User: The target is a Cro/Cl family transcriptional regulator from Neisseriales.

Target sequence: MKKQFVLSYFGGPSRTARAIGIKPPSVHGWPDDIPDSAVGRIVRLRPDAWAAWVGLQCQADEGNPSLQPGNPAGR

Starting antibody Fv: VH: EVQLLESGGGLVQPGGSLRLSCAASGFTFSRYAMSWVRQAPGKGLEWVSAISSSGDSTYYADSVKGRFTISRDNSKNTLYLQMNSLRAEDTAVYYCVKGLFRFSGSPFSPSVSWGRGTTVTVSS VL: QSVLTQPPSVSEAPGQRVTIACSGSSSNIGSYAVSWYQQLPGKAPTLLIYYNDRRASGVSDRFSGSKSGTSASLAISGLQSEDEADYYCAANDDSTDGTVFGGGTKVTVL

Computed backbone of the complex, before any changes:
Amino acid sequence: MKKQFVLSYFGGPSRTARAIGIKPPSVHGWPDDIPDSAVGRIVRLRPDAWAAWVGLQCQADEGNPSLQPGNPAGR
Amino acid sequence: EVQLLESGGGLVQPGGSLRLSCAASGFTFSRYAMSWVRQAPGKGLEWVSAISSSGDSTYYADSVKGRFTISRDNSKNTLYLQMNSLRAEDTAVYYCVKGLFRFSGSPFSPSVSWGRGTTVTVSS
Amino acid sequence: QSVLTQPPSVSEAPGQRVTIACSGSSSNIGSYAVSWYQQLPGKAPTLLIYYNDRRASGVSDRFSGSKSGTSASLAISGLQSEDEADYYCAANDDSTDGTVFGGGTKVTVL
């Protein structure tokens, strides 16, 4: 799950921290792929954000033919 | 079909007031953040204001803070912009925009839609 | 001055490729996804690209977006007369706590 997606979804570091119950410096320090613990908090506390992330990955496959190798399950 | 129909524009003198409305249909209005974006004649797009899906959070460009108030009525599927203390530089087409600004409860950006705009002219 | 910088105009012959740069900072493009809007003459803007490189529904595959660091780019291949429009990049921005736009790029088909 990309930091850019999470920040865009929640509207910045402070709002992200508030949404998943962590401190803003922790969000600022995230790598480009967020820690597994942060993904786990999102899935548990904000399943809407997880659903949006999954939907974005499916649209990437549908909206870009080079990212659509065969017929992935659930499509 | 998503439809956004702006109204309430017109000619007004400096220092005057206008209230813009945007009637929304074709989607669940209460699930989306809404924005106002303006475009002065021959100029680019300028973000003006945004409101969260519930209406609990509002945001303003510095150029309009203290003069403009964004609001919504989710029972009427309507977005509003109260514009007070109008100035010549507020002359623009004002667009109602679905989903431009993301907040808690809003779907991610593939759902951005623009209205046709309403014209505000501030002139003495 | 717009917070995101775009060239004011680009021109090319039909069938050619144009690119439109959009330059920002770590407080916007460096942290947030980029969207692109097309505004045909006399019309309202419409969503063209979201989340850096995703095409909106019904958008031709002649349009492509990319992002690197604090810059984004829109490319139009196989340029056609109906592509004559103004193009705007946008992203969230930490300093304004809102959305910022580029100044717009007018595409002219020669």

Reply: Every structure and outcome here is predicted by a model, and none has been measured.

User: With each chain numbered sequentially, H: and L: marking the antibody's heavy and light chains, and target residues unprefixed, what does H:Ser104→Trp/L:Tyr32→Glu/L:Asn52→Asp do in the first round?

Reply: Initially, H:Ser104 grazes Arg46, L:Tyr32 rests against Leu7, Ser8 and Gly12, and L:Asn52 hydrogen-bonds to Gln4. The model rates the variant less likely to bind, so the starting design remains the template, the best so far. No reliable pose emerges, but a charged glutamate may be a poor replacement for the ring's packing surface.

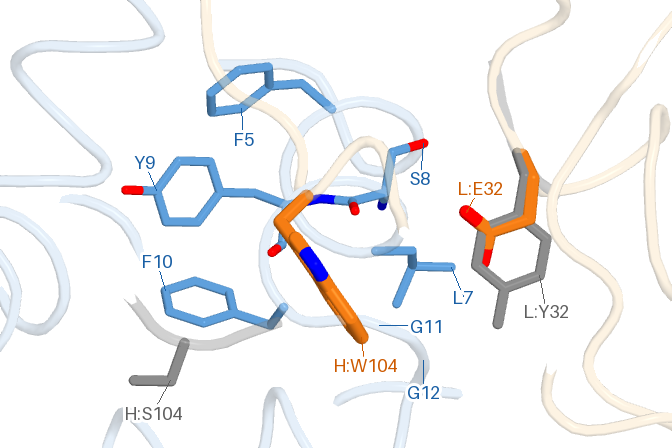
L:Tyr32→Glu/H:Ser104→Trp overlaid on the earlier pose near Leu7, Ser8, Tyr9 and Gly12, with old side chains gray, new ones orange and target residues blue. In every panel, a dashed line is a polar contact in that particular model; some don't hold up in repeat predictions, and the text doesn't count them.

User: What about L:Arg54→Glu/L:Asp97→Asn?

Reply: L:Arg54 lies against Ala60, and L:Asp97 forms a salt bridge with Arg15. Binding is predicted to be less likely, and the template stays. The variant cannot be placed confidently. Neutral asparagine cannot keep the salt bridge, though the charge reversal at L:54 may also contribute.

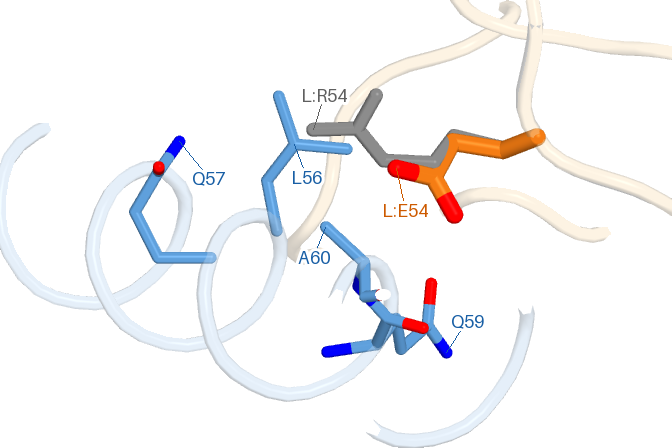
L:Arg54→Glu on the earlier pose, beside Leu56, Gln59 and Ala60.

User: And H:Phe101→Tyr/H:Ser104→Asn/H:Ser111→Phe?

Reply: H:Ser104 brushes Arg46, while the other two lack steady target contacts. This design is far more likely to bind, by the model, and becomes the template.

In a shifted pose, H:Tyr101 packs against Tyr9, H:Asn104 still brushes Arg46, and H:Phe111 has no steady partner. H:Ser106 gains packing and a backbone-to-backbone hydrogen bond with Tyr9. H:Phe108 trades Phe5 and Tyr9 for Gly11, and H:Tyr59 loses its hydrogen bond to Arg15. A better fit of CDR-H3 around Tyr9 may explain the gain, but no single substitution can take the credit.

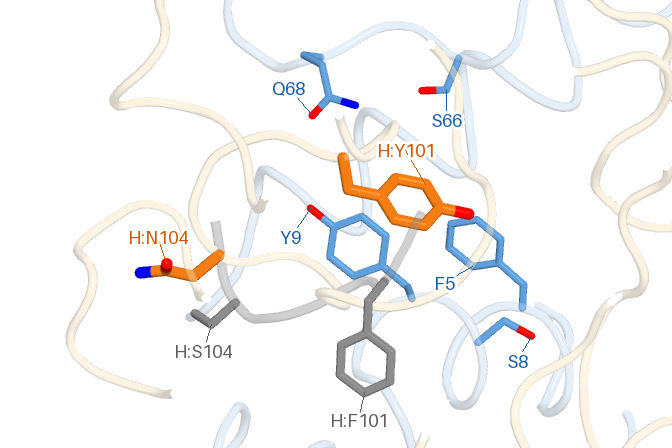
H:Phe101→Tyr/H:Ser104→Asn near Phe5, Ser8 and Tyr9, with the old binder overlaid on the new pose.

User: How does H:Leu100→Pro/H:Phe108→Tyr/L:Arg55→Pro fare?

Reply: H:Leu100 has no steady contact, H:Phe108 sits against Gly11 and Arg15, and L:Arg55 skims Gly63. The model makes binding far less likely, so the template holds. There is no dependable pose to inspect, but two prolines, each restricting the backbone, could distort the loops.

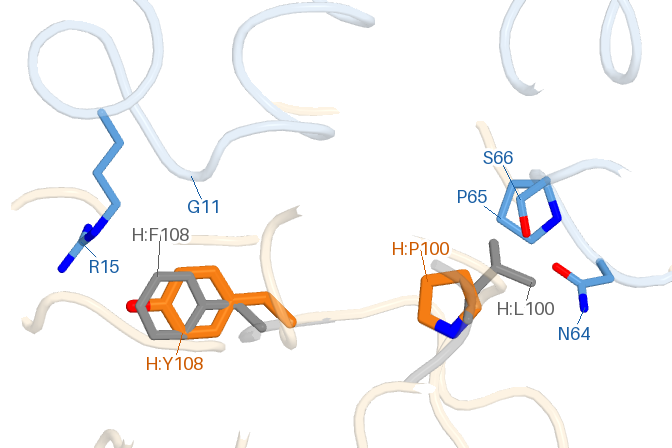
H:Phe108→Tyr/H:Leu100→Pro with Gly11, Arg15 and Pro65.

User: What happens with H:Gly105→Leu/L:Tyr50→Leu/L:Asn52→Gly?

Reply: H:Gly105 lightly contacts Tyr9 and Arg46, L:Tyr50 just reaches Leu56, Pro65 and Ser66, and L:Asn52 hydrogen-bonds to Gln4. Predicted to be far less likely to bind, the variant is dropped. Its placement is uncertain. Glycine offers Gln4 no side chain, and leucine at H:105 might crowd the loop near Tyr9.

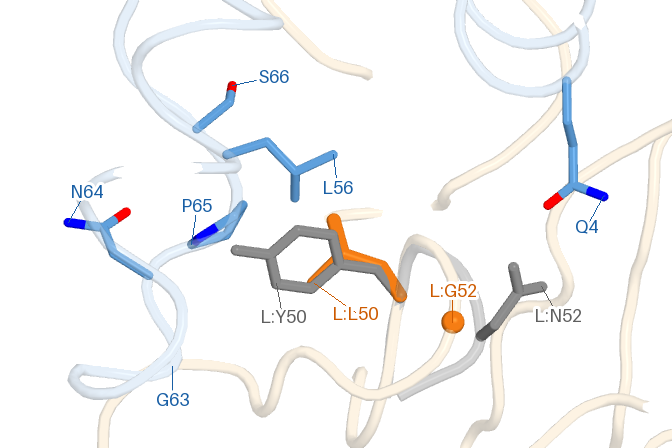
L:Tyr50→Leu/L:Asn52→Gly on the earlier pose, near Gln4, Leu56 and Pro65.

User: And H:Ser106→Thr/L:Tyr32→Pro?

Reply: H:Ser106 holds Tyr9 through packing and a backbone hydrogen bond, while L:Tyr32 covers Leu7, Ser8 and Gly12. Binding becomes far less likely in the model, and the template stands. Threonine keeps both Tyr9 contacts, but proline retains only Leu7. The pose shifts, adding CDR-H3 contacts around Phe5, Ser8 and Tyr9 while H:Tyr59 and H:Phe108 leave Arg15. Losing the broad tyrosine ring is a plausible cause.

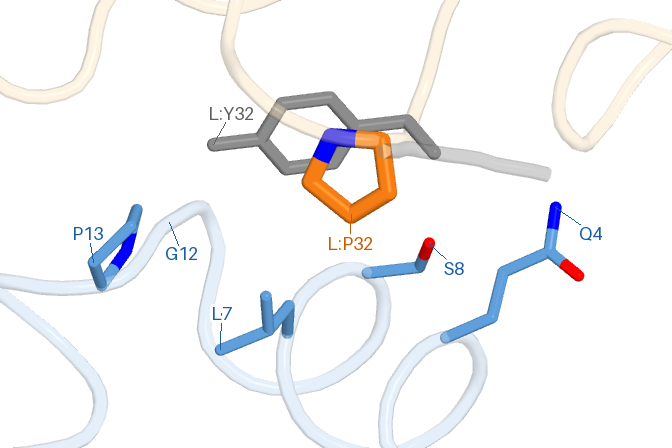
L:Tyr32→Pro beside Leu7, Ser8 and Gly12.

User: What does H:Tyr101→Leu/L:Arg54→Glu do?

Reply: H:Tyr101 rests on Tyr9, and L:Arg54 on Leu56 and Ala60. The pair leaves the design far less likely to bind, by prediction, and is discarded. Leucine reaches Phe5, Ser8 and Tyr9, but glutamate has no steady contact. The binder shifts, gaining bonds to Asp61 and Glu62 and losing packing at Gly11 and Arg15. Arginine's long side chain may suit the nonpolar Leu56 and Ala60 patch better than a shorter acid.

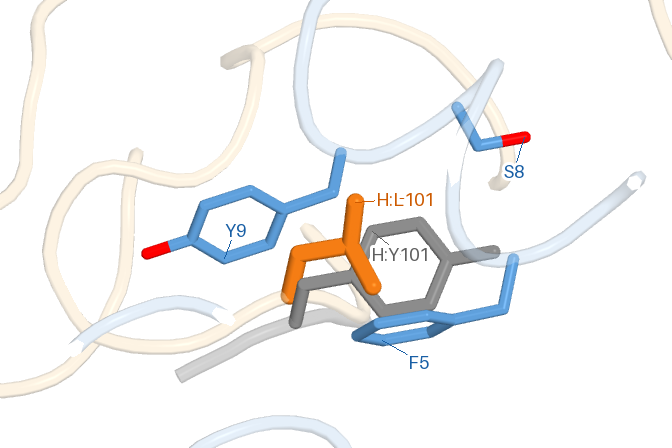
H:Tyr101→Leu near Phe5, Ser8 and Tyr9, with the old binder on the new pose.

User: How about H:Phe103→Tyr/L:Asn92→Phe?

Reply: H:Phe103 has no steady partner, and L:Asn92 only grazes Gly11. The model finds this design more likely to bind, making it the template. H:Tyr103 brushes Asp48, L:Phe92 takes over packing against Gly11 from H:Phe108, and H:Tyr101 gains Ala52. Glycine leaves its backbone accessible to a flat ring, which may explain the benefit, although both substitutions could contribute.

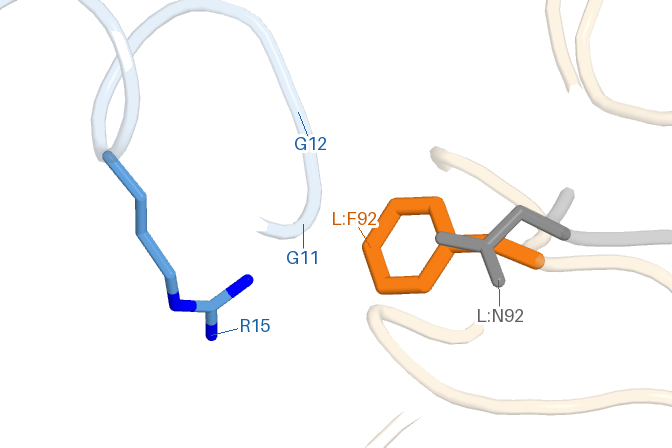
L:Asn92→Phe with Gly11, Gly12 and Arg15.

User: What comes of H:Tyr32→Trp/H:Tyr101→His/H:Asn104→Thr?

Reply: H:Tyr32 skims Gly70, H:Tyr101 packs against Tyr9 and Ala52, and H:Asn104 hydrogen-bonds through its backbone to Arg46. Binding is computed to be less likely, so nothing carries forward. Tryptophan finds no steady contact, histidine keeps both partners, and threonine lies against Tyr9 in a shifted pose. Losing the Arg46 bond and the backbone pairing between H:Ser106 and Tyr9 may outweigh a new side-chain bond from that serine.

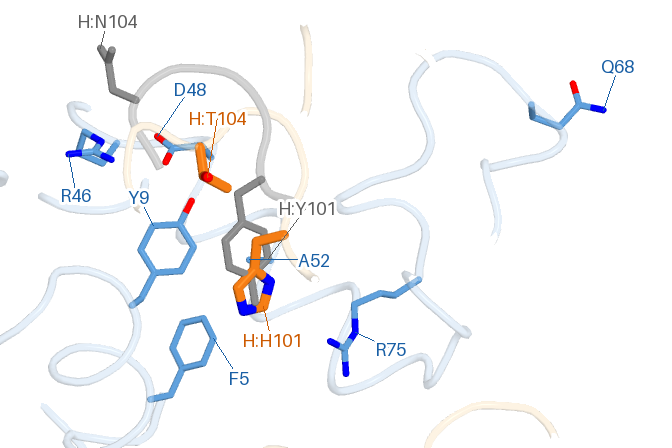
H:Tyr101→His/H:Asn104→Thr near Tyr9, Arg46 and Ala52.

User: And L:Ser57→Thr/L:Phe92→Tyr?

Reply: L:Ser57 makes no steady contact, while L:Phe92 covers Gly11. This variant is less likely to bind, by the model, and the template remains. Threonine grazes Asn71 and Pro72, and tyrosine keeps Gly11 while adding a hydrogen bond to Arg15. The contacts do not explain the decline; an extra hydrogen bond does not guarantee improvement.

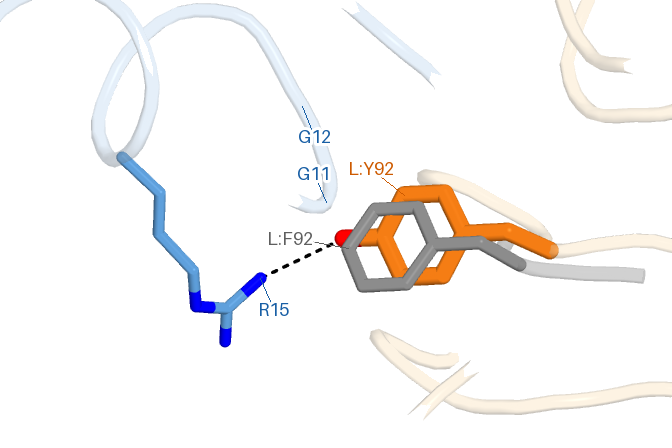
L:Phe92→Tyr beside Gly11, Gly12 and Arg15.

User: What about L:Ser31→Thr/L:Asp94→Trp?

Reply: L:Ser31 lightly touches Gln4 and Leu7, as L:Asp94 does Pro13. The prediction is that binding is far less likely, so neither is kept. Threonine preserves the light contacts, tryptophan has no steady partner, and L:Tyr32 gains Ser8. These small changes leave the large drop unexplained, though a bulky tryptophan might disturb CDR-L3.

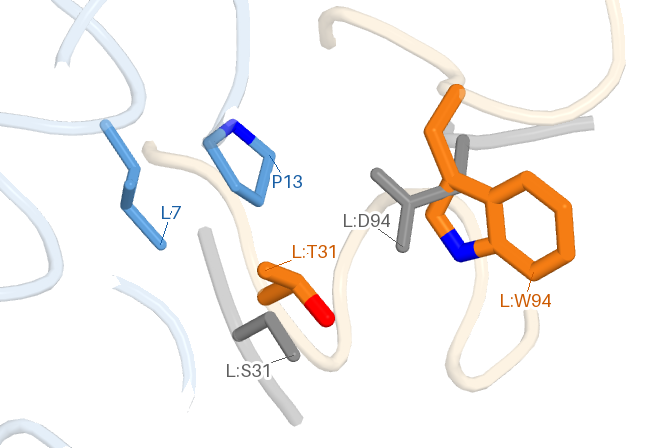
L:Ser31→Thr/L:Asp94→Trp with Leu7 and Pro13.

User: How does the round with L:Arg55→Leu/L:Phe92→Ser go?

Reply: L:Arg55 brushes Gln59, and L:Phe92 lies on Gly11. The template stays, as the model judges the variant less likely to bind. Leucine still brushes Gln59 and L:Tyr32 gains Ser8, but serine loses Gly11, probably because it is too small to replace the ring.

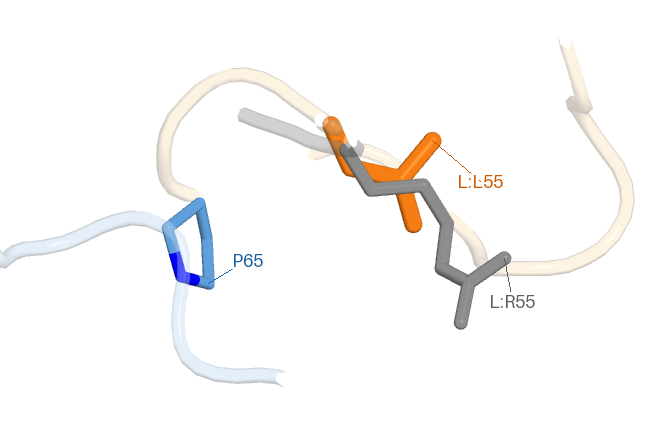
L:Arg55→Leu near Pro65.

User: And L:Arg54→Val/L:Phe92→Asn?

Reply: L:Arg54 spans Leu56 and Ala60, while L:Phe92 meets Gly11. By the model, this design is far less likely to bind, and it is set aside. Valine has no steady contact, and asparagine merely grazes Ser8. The heavy chain shifts onto Glu62, losing contacts with Arg15, Arg46 and Ala52. Shortening both side chains plausibly removes two supports for the pose.

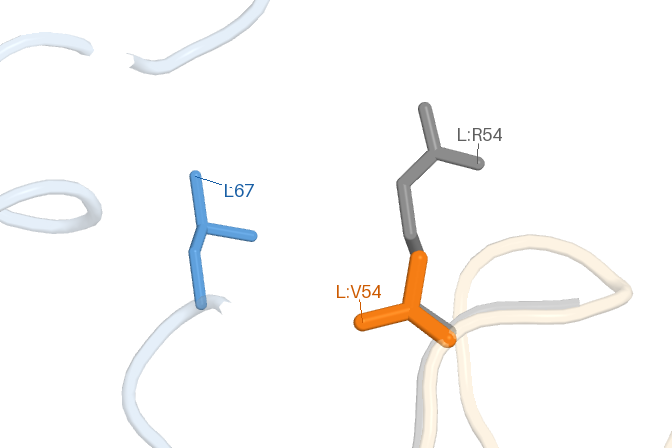
L:Arg54→Val near Leu67, with the old binder on the new pose.

User: What does H:Leu100→Val/L:Asn52→Gln change?

Reply: H:Leu100 rests against Pro69, and L:Asn52 hydrogen-bonds to Gln4. Binding comes out less likely in the prediction, leaving the template unchanged. Valine switches to Leu67, glutamine keeps the Gln4 bond, and CDR-H3 gains contacts elsewhere. Nothing here clearly accounts for the result.

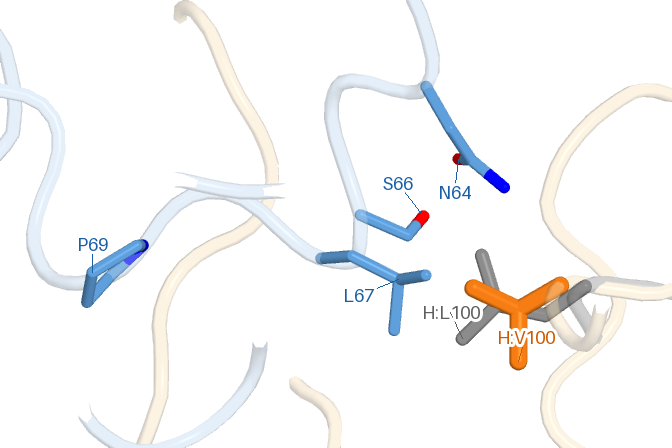
H:Leu100→Val with Ser66, Leu67 and Pro69.

User: And H:Tyr101→Met/L:Tyr51→Phe/L:Asp94→Glu?

Reply: H:Tyr101 contacts Tyr9 and Ala52, L:Tyr51 packs against Phe5 and Leu56, and L:Asp94 skims Pro13. The model rates binding far less likely, so the template is retained. Both light-chain replacements keep their contacts, but methionine has no steady partner. As the pose shifts, H:Phe108 leaves Arg15 and L:Arg54 leaves Ala60. A flexible chain may position CDR-H3 less well than tyrosine's ring.

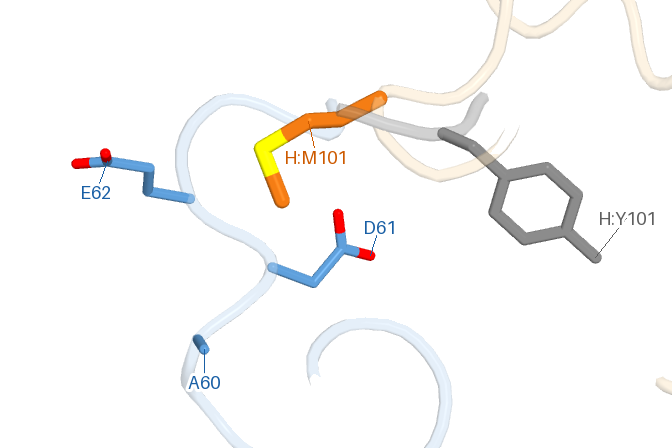
H:Tyr101→Met near Ala60, Asp61 and Glu62, with the old binder on the new pose.

User: Which design is best overall?

Reply: The template from round eight, carrying H:Phe101→Tyr/H:Phe103→Tyr/H:Ser104→Asn/H:Ser111→Phe/L:Asn92→Phe. It is predicted to be far more likely to bind than the start, with a confidently modelled interface.

Its sequence: VH: EVQLLESGGGLVQPGGSLRLSCAASGFTFSRYAMSWVRQAPGKGLEWVSAISSSGDSTYYADSVKGRFTISRDNSKNTLYLQMNSLRAEDTAVYYCVKGLYRYNGSPFSPFVSWGRGTTVTVSS VL: QSVLTQPPSVSEAPGQRVTIACSGSSSNIGSYAVSWYQQLPGKAPTLLIYYNDRRASGVSDRFSGSKSGTSASLAISGLQSEDEADYYCAAFDDSTDGTVFGGGTKVTVL

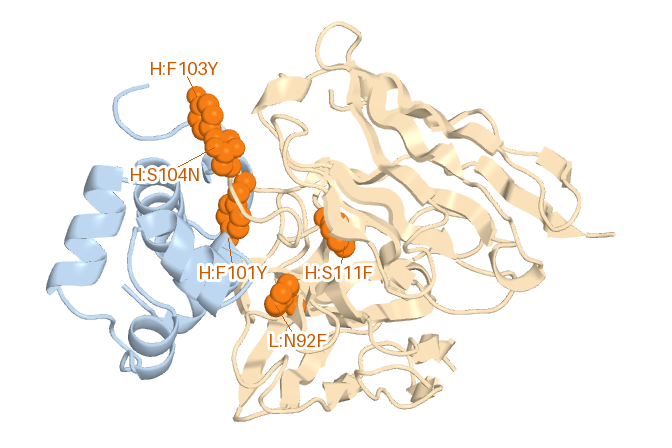
The final complex, with the target pale blue, the binder pale orange and side chains that differ from the start as orange spheres.

User: What does this target want from a binder?

Reply: The predictions favor aromatic packing along the target's Phe5 to Arg15 stretch: H:Tyr101 on Tyr9, L:Phe92 on Gly11, L:Tyr32 on Leu7 and Gly12, L:Tyr51 on Phe5, and H:Tyr59 and H:Phe108 on Arg15. Polar contacts surround these rings, with L:Asp97 pairing with Arg15, L:Asn52 and L:Lys67 bonding to Gln4, and the backbones of H:Ser106, H:Asn104 and L:Ala33 engaging Tyr9, Arg46 and Ser8, respectively. Further along the target, the long L:Arg54 covers Leu56 and Ala60, L:Tyr50 bonds to Gln59, and H:Leu100 and H:Arg102 meet the Pro69 to Pro72 loop.

They disfavor replacing the rings at H:101, L:32 and L:92, shortening L:Arg54 or reversing its charge, neutralizing L:Asp97, and introducing loop prolines. Because every substitution comes with others, these preferences are inferences from combinations.